# Fitting a Minibinder to a Type I Restriction Modification Specificity Domain

The site on this target, a type I restriction modification DNA specificity domain-containing protein from Gammaproteobacteria, is mostly the side of a long helix. Its nonpolar side chains lie in a strip, with polar and charged groups among and beside them. A binder must cover that strip without stranding polar atoms away from water. The starting design, a 93-residue minibinder, lays the first two of its three helices against it.

Target sequence: MVDNGVPYIQATHIKNGRVNFDDGYFVTKSWSNKKHKSILMAGDVLIVQTGAGTGDIGLVTEFEQGYNCHALIILQPMGEVIDGSYLSLILRSAYGQSVLYSIRTGGMHPHLNCSEVKFVKIPVPSLEEQRAIYDFVLKINDVYSRLMDVTTKQIALMQERRTALISAAVTGKIDLRGWTQPAEEAAE

Starting binder: MNEDKLEALQKILRKASSLHEEFAIARGASGRSPSSFAEEDRLQAEMMDLFRQMLAILESGSNDEAKLAELLTEVEKKFAAFEELRRARKARQ

The two are predicted to dock like this:
């Protein structure tokens, strides 16, 4: 383990469909070259093989190209047949997660076998259709998450306002007999 | 928009996210012509347009409660129709 070198990706770095190398270890370039089978290439799809995050999916981008990893399943898509972004999407989807769950073993300590992952059947439409599916899902997820965020904030504000009014009434700061009037200037 | 309606919208958003993603995958995997899914595609596009309109109002800080309630009613109708089409198509397979 060295201060500078090749980032060594572990299961804890697989978050939200991506590889997030924070507070991780480095290996020497020499050591990484000896472990060449686990060297990451852009477009690879990583699957967490064991532990609490079993089945978590991470897409390798050009930023993580040349990194090495520890004990992760590495899917190397044939880019002429399947796009890595699409593959990552399908495996992260409800469909893909259901299929991965169906083949995992080891109850309390779940585990995915490389040999069984190879037999997972996924739809492989044309690359044009794969790109369209990926782009559409990105657009709908952006709209849904923004709507969820703004409505959550509004609900929280409504609950906070109600709690403040109850607290003020209990402490005698507001005369509730006149409550029908707006309280916009009551904060004095 | 009152708290009950905001929560109703959130319930639809969670369901719609999953169902629209499922539909996009199923459509791409079917091998059928795009015209085979024309009504589902139309409903999905109309729902996304309604969601974007609601988002614009809510993010602007505008309090056009009447418009938001109208949009929510339309979303509820279209989501129910979309669910029915998906169920009917699965039953034919």
């Amino acid at each position: 383990m060295v201060d500078n070198g090749v980032p060594y990706i572990q299961a804890t770095h697989i978050k939200n469909g991506r590889v997030n190398f924070d507070d991780g270890y480095f290996v020497t370039k020499s050591w990484s070259n000896k472990k060449h089978k686990s060297i990451l290439m852009a477009g690879d799809v990583l699957i967490v093989q064991t532990g609490a995050g079993t089945g978590d999916i991470g897409l390798v981008t050009e930023f993580e190209q040349g990194y090495n990893c520890h004990a992760l399943i590495i899917l190397q898509p044939m880019g002429e047949v399947i796009d890595g972004s699409y593959l990552s999407l399908i495996l992260r989807s409800a469909y893909g997660q259901s299929v991965l769950y169906s083949i995992r073993t080891g109850g309390m300590h779940p585990h995915l076998n490389c040999s069984e992952v190879k037999f997972v059947k996924i739809p492989v439409p044309s690359l044009e259709e794969q790109r369209a599916i990926y782009d559409f899902v990105l657009k709908i997820n952006d709209v849904y998450s923004r709507l969820m965020d703004v409505t959550t904030k509004q609900i929280a504000l409504m609950q906070e306002r109600r709690t403040a009014l109850i607290s003020a009434a209990v402490t005698g700061k507001i005369d509730l007999r006149g409550w029908t009037q707006p309280a916009e200037e009551a904060a004095e | 928009m009152n708290e009950d309606k905001l929560e109703a919208l959130q319930k639809i958003l969670r369901k719609a996210s999953s169902l629209h993603e499922e539909f996009a995958i199923a459509r791409g995997a079917s091998g059928r012509s795009p015209s085979s899914f024309a009504e589902e595609d139309r409903l999905q596009a109309e729902m996304m347009d309604l969601f974007r309109q609601m988002l614009a109002i809510l993010e602007s800080g505008s309090n056009d409660e009447a418009k938001l309630a109208e949009l929510l009613t339309e979303v509820e109708k279209k989501f129910a129709a979309f669910e029915e089409l998906r169920r009917a198509r699965k039953a034919r397979q």

Nothing here is tested at the bench, and all structures and binding outcomes are a model's predictions. Each variant is built on the best design so far, the incumbent, and compared with it. Swaps are always in the binder, and the target's residues are identified as such.

1. With tyrosine in place of Glu3 and leucine in place of Glu59, predicted binding is about the same, and the starting design remains the incumbent. Tyr3, on helix 1, still rests on target Ile155 but loses the hydrogen bond to target Gln159 and the salt bridge to target Arg162. On helix 2, Leu59 gives up a salt bridge to target Arg146 for only glancing contact. These peripheral polar links appear dispensable, perhaps because water competes for them.

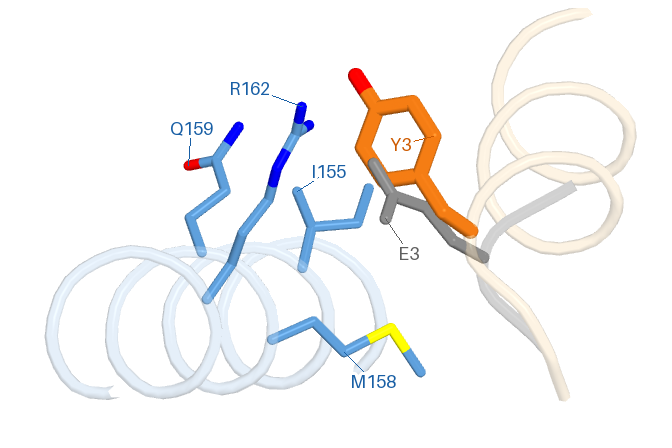
Tyrosine in place of Glu3 near target Ile155, Gln159 and Arg162, with the old side chain gray, the new one orange and the target's residues blue. Throughout, dashed lines are the polar contacts of just the one model drawn; a bond that most other predictions lack is treated as absent in the text.

2. Serine in place of Leu13 and methionine in place of His20 give a variant that is predicted to bind better and becomes the incumbent. Both lie on helix 1. Leu13 reaches target Tyr144, Leu147 and Met148, whereas the small serine touches only Tyr144. Met20 trades the histidine's hydrogen bond to that tyrosine for nonpolar contact with target Ile140. Binder Arg14 now meets the tyrosine, while binder Ala16, Met48 and Phe51 leave it. Methionine may cover the strip better, or serine may give the ring room; the pairing cannot separate these explanations.

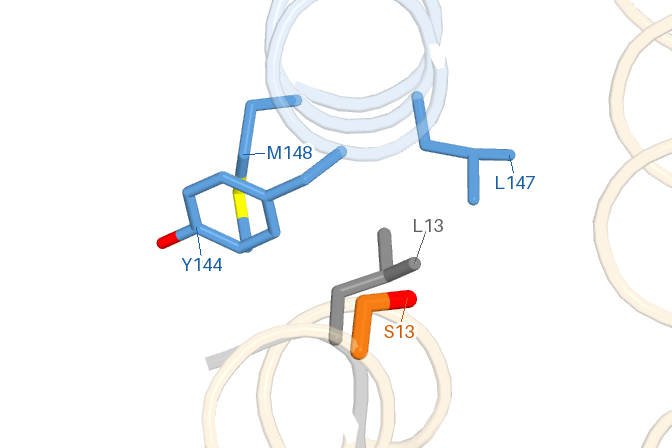
Serine in place of Leu13, beside target Tyr144, Leu147 and Met148.

3. Threonine in place of Glu21, valine in place of Gly28 and serine in place of Arg92 leave predicted binding essentially unchanged, so none is kept. Thr21 holds the glutamate's contact with target Val137, and position 92, on helix 3, has no lasting contact either way. Val28 settles against target Pro123, Pro125 and Ile133, where glycine offers almost nothing. Binder Arg27 meanwhile loses its salt bridge to target Glu129, so a gain and a loss may cancel.

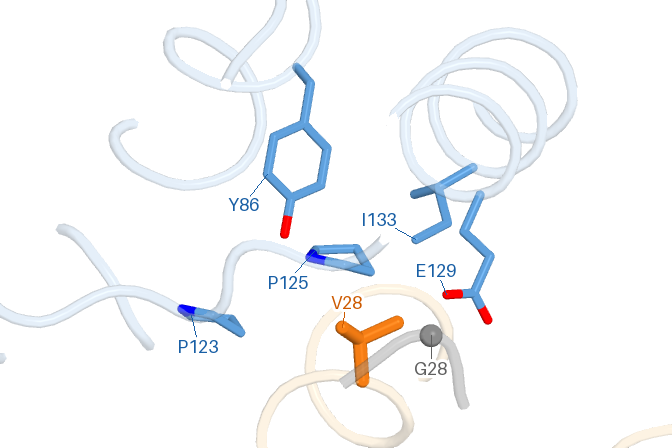
Valine in place of Gly28, near target Pro123, Pro125 and Ile133.

4. Given glutamate in place of Leu9, valine in place of Gln10 and histidine in place of Gln44, the binder is predicted to bind far worse, and the incumbent stands. Val10 cannot make the glutamine's hydrogen bonds to target Thr151 and Thr152, and it also loses target Met148. Glu9 bonds to target Thr151 but brings a charge against target Leu147, which leucine only grazes. His44 adds target Ile140 to the existing contact with target Phe136. The binder shifts, and its Ser13 and Arg14 leave target Tyr144. Lost hydrogen bonds and a poorly solvated carboxylate are both plausible causes.

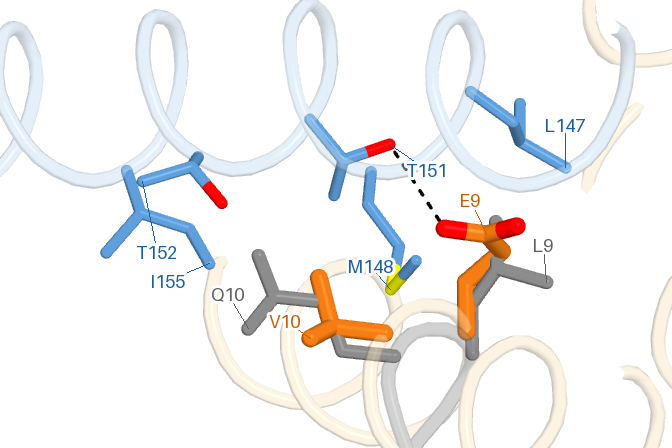
Valine in place of Gln10 and glutamate in place of Leu9, beside target Leu147, Met148, Thr151 and Thr152.

5. Valine in place of Leu6 and glutamate in place of Arg27 make the design less likely to bind, by the model, and both are discarded. Leu6 lies across target Thr151, Gln154, Ile155 and Met158, and Arg27 pairs with target Glu129. The variant docks differently, with Val6 on target Tyr144 and Glu27 paired with target Arg161. The shorter side chain may fail to anchor one end of helix 1, or the reversed charge may repel the target at the other.

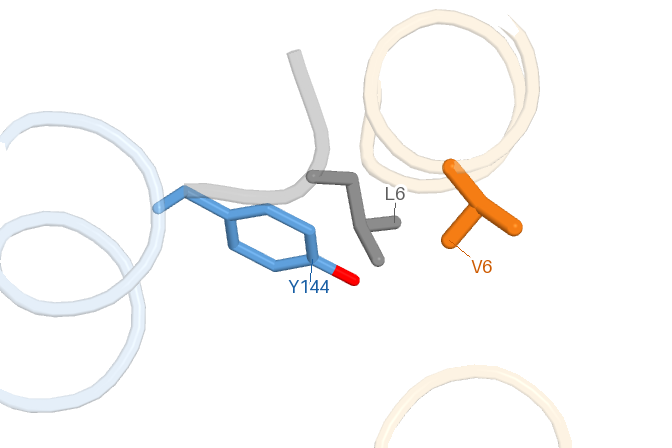
Valine in place of Leu6 near target Tyr144, with the old binder laid onto the new pose.

6. Threonine in place of Glu21, with aspartate in place of Gln93, makes no appreciable difference to predicted binding, and the incumbent stays. Position 93 is the binder's last residue and holds no contact in either form. Threonine and glutamate both rest on target Val137, which suggests that this contact needs no charge.

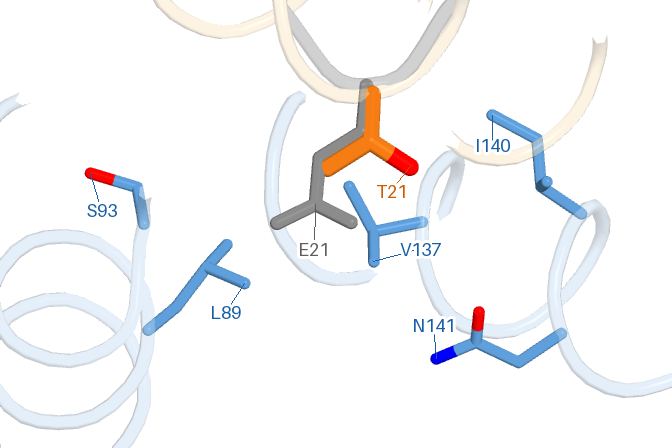
Threonine in place of Glu21, near target Val137, Ile140 and Asn141.

7. The model finds a variant with serine in place of Asn2 and threonine in place of Glu21 about as likely to bind as the incumbent, which is retained. Position 2 only brushes target Met158 before and after, and Thr21 again meets target Val137. The salt bridge from binder Arg27 to target Glu129 disappears, so it does not seem essential.

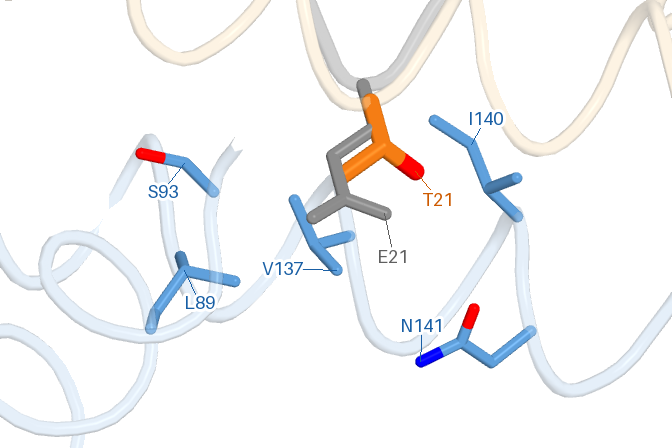
Threonine in place of Glu21, with target Leu89, Ser93, Val137 and Asn141.

8. A variant with glutamine in place of Glu3, lysine in place of Gln44 and aspartate in place of Leu55 is predicted to bind worse and is set aside. Gln3 loses the salt bridge to target Arg162, while Lys44 stays on target Phe136. Leu55, on helix 2, covers target Val143, Arg146 and Leu147. Aspartate instead pairs with target Lys139 and Arg146 and comes close to the like charge of target Asp142. The binder moves, and its Gln10 parts from target Thr151. The new salt bridges probably repay too little of the lost nonpolar packing, though the other swaps may contribute.

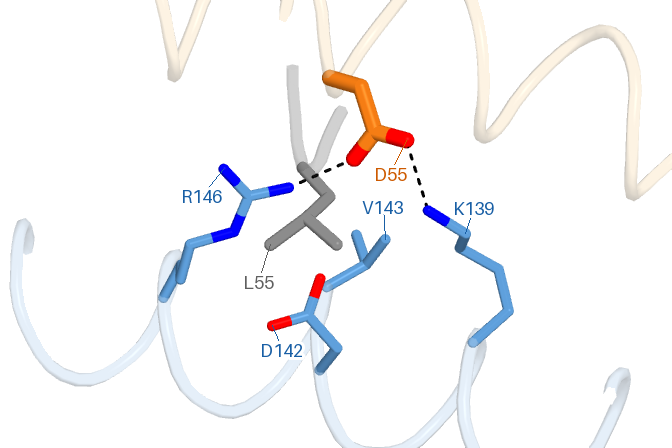
Aspartate in place of Leu55 among target Lys139, Asp142, Val143 and Arg146, with the old binder laid onto the new pose.

9. Phenylalanine in place of Leu55 and arginine in place of Leu58 yield a design far less likely to bind, by the model, so the incumbent holds. Phe55 keeps target Arg146 and Leu147 and exchanges target Val143 for Val150. Arg58 rests on that same valine, as leucine does. Such modest changes in contact do not explain so large a drop. A rigid ring may fit poorly here, or a charge may be unwelcome beside the nonpolar strip.

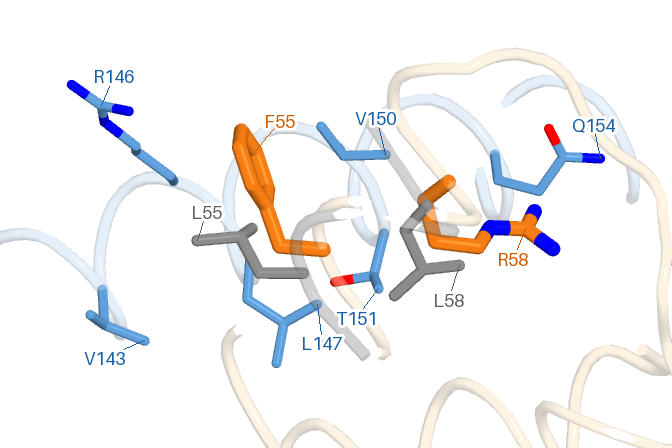
Phenylalanine in place of Leu55 and arginine in place of Leu58, beside target Val143, Arg146, Leu147 and Val150.

10. With leucine in place of Ala24, arginine in place of Gln44 and asparagine in place of Glu59, the variant is predicted to bind better, and all three swaps pass into the new incumbent. Ala24, on helix 1, scarcely reaches target Ile133 and Phe136, but leucine lies against target Phe136 and Val137. Arg44 maintains the contact with that phenylalanine, and Asn59 gives up the salt bridge to target Arg146. Binder Ile25 and Pro34 also gain contact with target Ser93 and Glu129, respectively. Filling a nonpolar gap with leucine is an attractive explanation, but no variant isolates it.

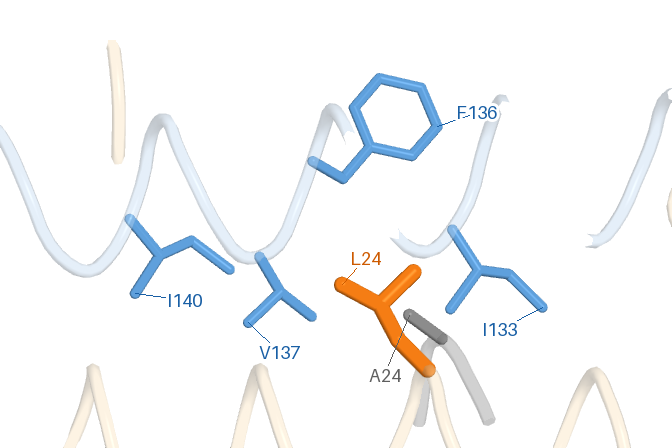
Leucine in place of Ala24, beside target Ile133, Phe136, Val137 and Ile140.

11. Methionine in place of Glu21, glycine in place of Arg44 and tyrosine in place of Phe51 give a variant that is predicted to bind worse and is dropped. Met21 meets target Val137 as before, and Tyr51 keeps target Leu147 while adding target Val143. Gly44 all but loses target Phe136. Glycine may both uncover that ring and loosen helix 2, while the tyrosine's hydroxyl may be ill suited to its nonpolar surroundings.

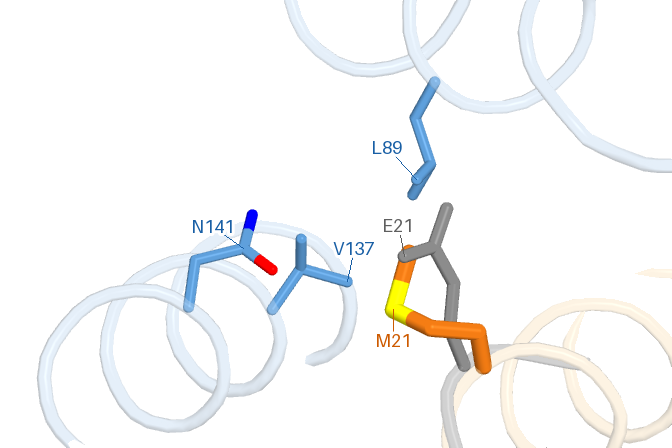
Methionine in place of Glu21, near target Leu89, Val137 and Asn141.

12. Predicted binding holds level with arginine in place of Glu7 and glutamine in place of Glu76, and neither is adopted. Arg7, near the start of helix 1, lies on target Ile155, which glutamate only skims. Position 76, on helix 3, stays clear of the interface. The added contact at the rim seems to be worth little.

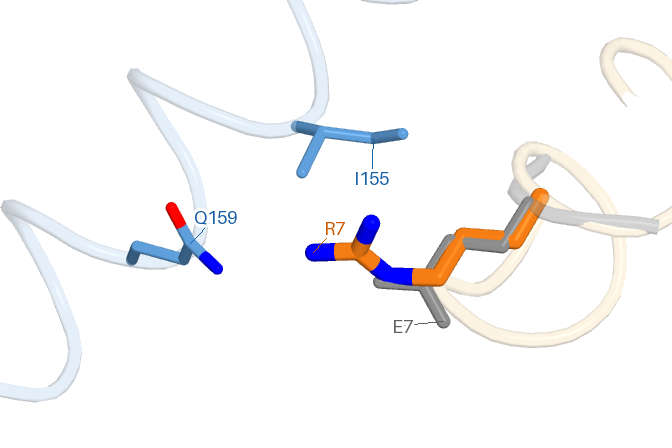
Arginine in place of Glu7, near target Ile155 and Gln159.

13. Arginine in place of Glu7, now with aspartate in place of Asn63, is no more or less likely to bind, by the model, and the incumbent remains. Arg7 again reaches target Ile155, and position 63, in a binder loop, makes no sustained contact. The repeat with a different partner suggests that the arginine itself is neutral.

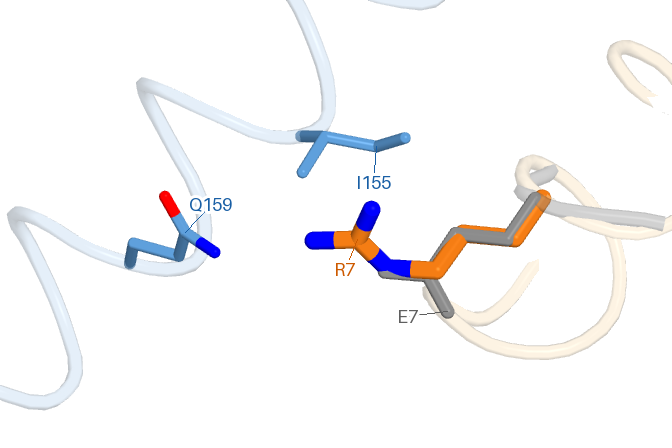
Arginine in place of Glu7, shown with target Ile155 and Gln159.

14. With aspartate in place of Glu7, phenylalanine in place of Ile25 and lysine in place of Arg44, the design is predicted to bind much worse and is rejected. Ile25 fits against target Leu89, Ile90 and Ser93, whereas the larger ring lies on target Ile90, Tyr95 and Pro123. Neither Asp7 nor Lys44 keeps hold of the target. The binder is displaced, its Leu24 leaving target Val137 and its Ser17 leaving target Tyr144. The ring may lever helix 1 out of position, although losing the arginine's contact with target Phe136 could also matter.

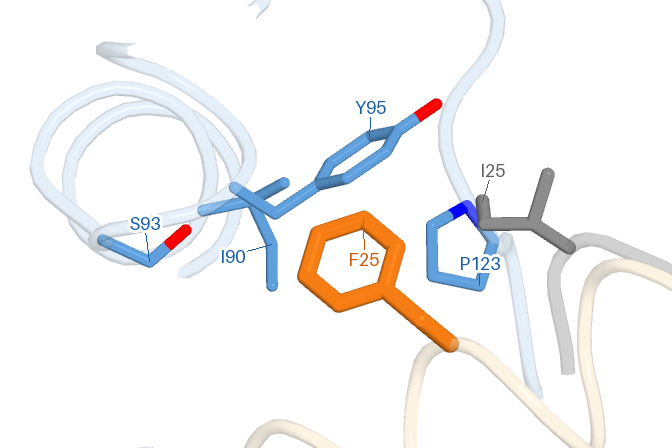
Phenylalanine in place of Ile25 near target Ile90, Tyr95 and Pro123, with the old binder laid onto the new pose.

15. Arginine in place of Glu7 and glutamate in place of Arg52 leave the predicted binding much as it is, and the incumbent is unchanged. Arg7 rests on target Ile155 once more. On helix 2, Arg52 hardly meets target Lys139 and Val143, while glutamate pairs with the lysine and lies against the valine. The charges are better matched, but the cost of shedding water may absorb the gain.

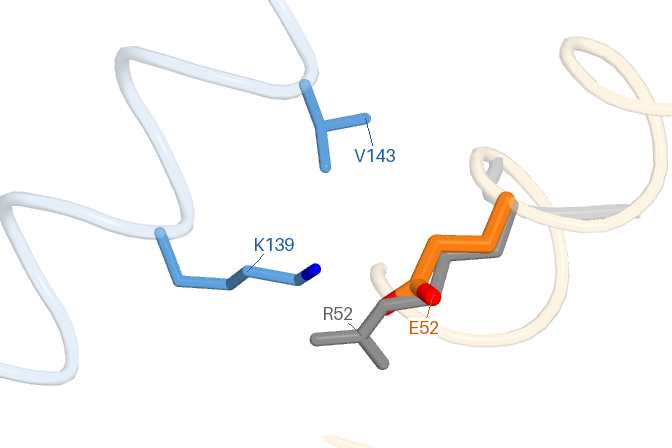
Glutamate in place of Arg52, beside target Lys139 and Val143.

16. A variant with alanine in place of Pro34 and glutamate in place of Arg52 is predicted to bind about as well as the incumbent and is not carried forward. Ala34, on helix 2, loses most of the proline's contact with target Glu129. Glu52 again forms its salt bridge to target Lys139, and again no benefit appears.

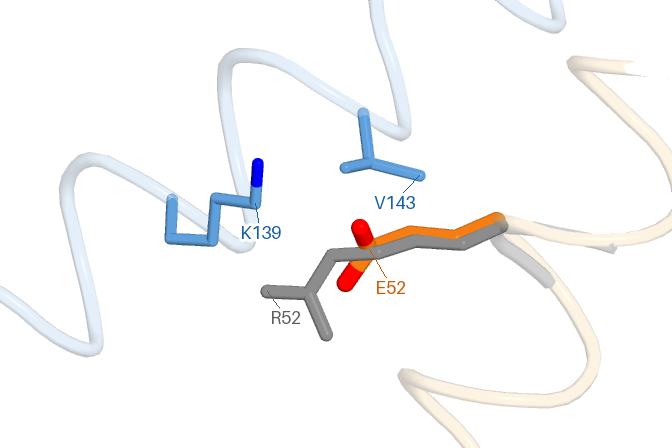
Glutamate in place of Arg52, shown with target Lys139 and Val143.

17. Leucine in place of Glu3 and serine in place of Glu21 bring no clear change in predicted binding, so the incumbent stays. Leu3 keeps target Ile155 but cannot hydrogen bond to target Gln159. Ser21 retains only faint contact with target Val137. Neither glutamate appears necessary.

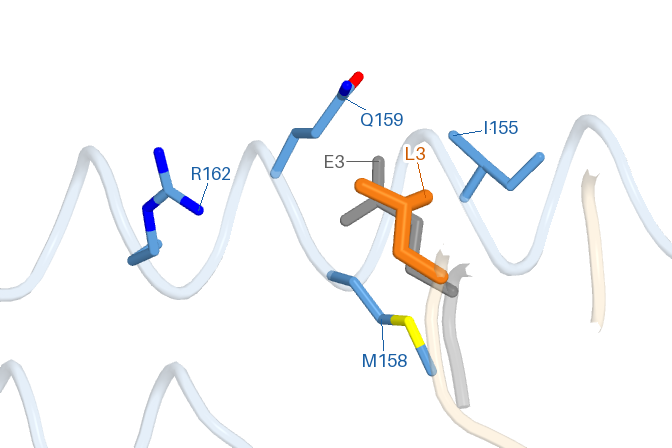
Leucine in place of Glu3, near target Ile155, Met158, Gln159 and Arg162.

The best design overall is variant 10, which carries Ser13, Met20, Leu24, Arg44 and Asn59. It is predicted to bind better than the starting design, and its interface is modelled with confidence.

Final binder: MNEDKLEALQKISRKASSLMEEFLIARGASGRSPSSFAEEDRLRAEMMDLFRQMLAILNSGSNDEAKLAELLTEVEKKFAAFEELRRARKARQ

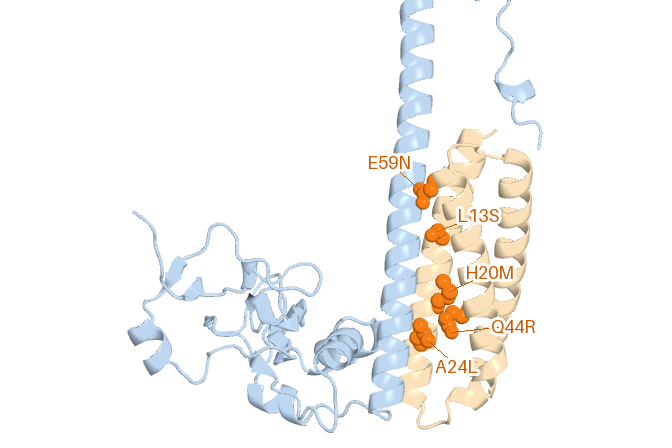
The whole final complex, with the target pale blue, the binder pale orange and the side chains that differ from the start as orange spheres.

For this target, the predictions favor aliphatic side chains of moderate size along the nonpolar strip, though each position is judged from combined swaps. Binder helix 1 supplies Leu6 against target Ile155 and Met158, Met20 against target Ile140, Leu24 against target Phe136 and Val137, and Ile25 against target Leu89 and Ile90. Helix 2 adds Met48, Phe51, Leu55 and Leu58 over the target's surface from Ile140 to Val150, with the long Arg44 on target Phe136. The polar contact most worth preserving appears to be that of binder Gln10 with target Thr151 and Thr152, and a small serine suffices at binder position 13, beside target Tyr144.

Binder positions 3, 21, 52 and 59 tolerate change, and peripheral salt bridges bring little predicted benefit. The swaps to avoid are those found in variants predicted to bind worse: charges at binder positions 9, 55 or 58, aromatic rings at 25 or 55, shorter side chains at 6, 10 or 44, tyrosine at 51, and an acid at 27, opposite target Glu129.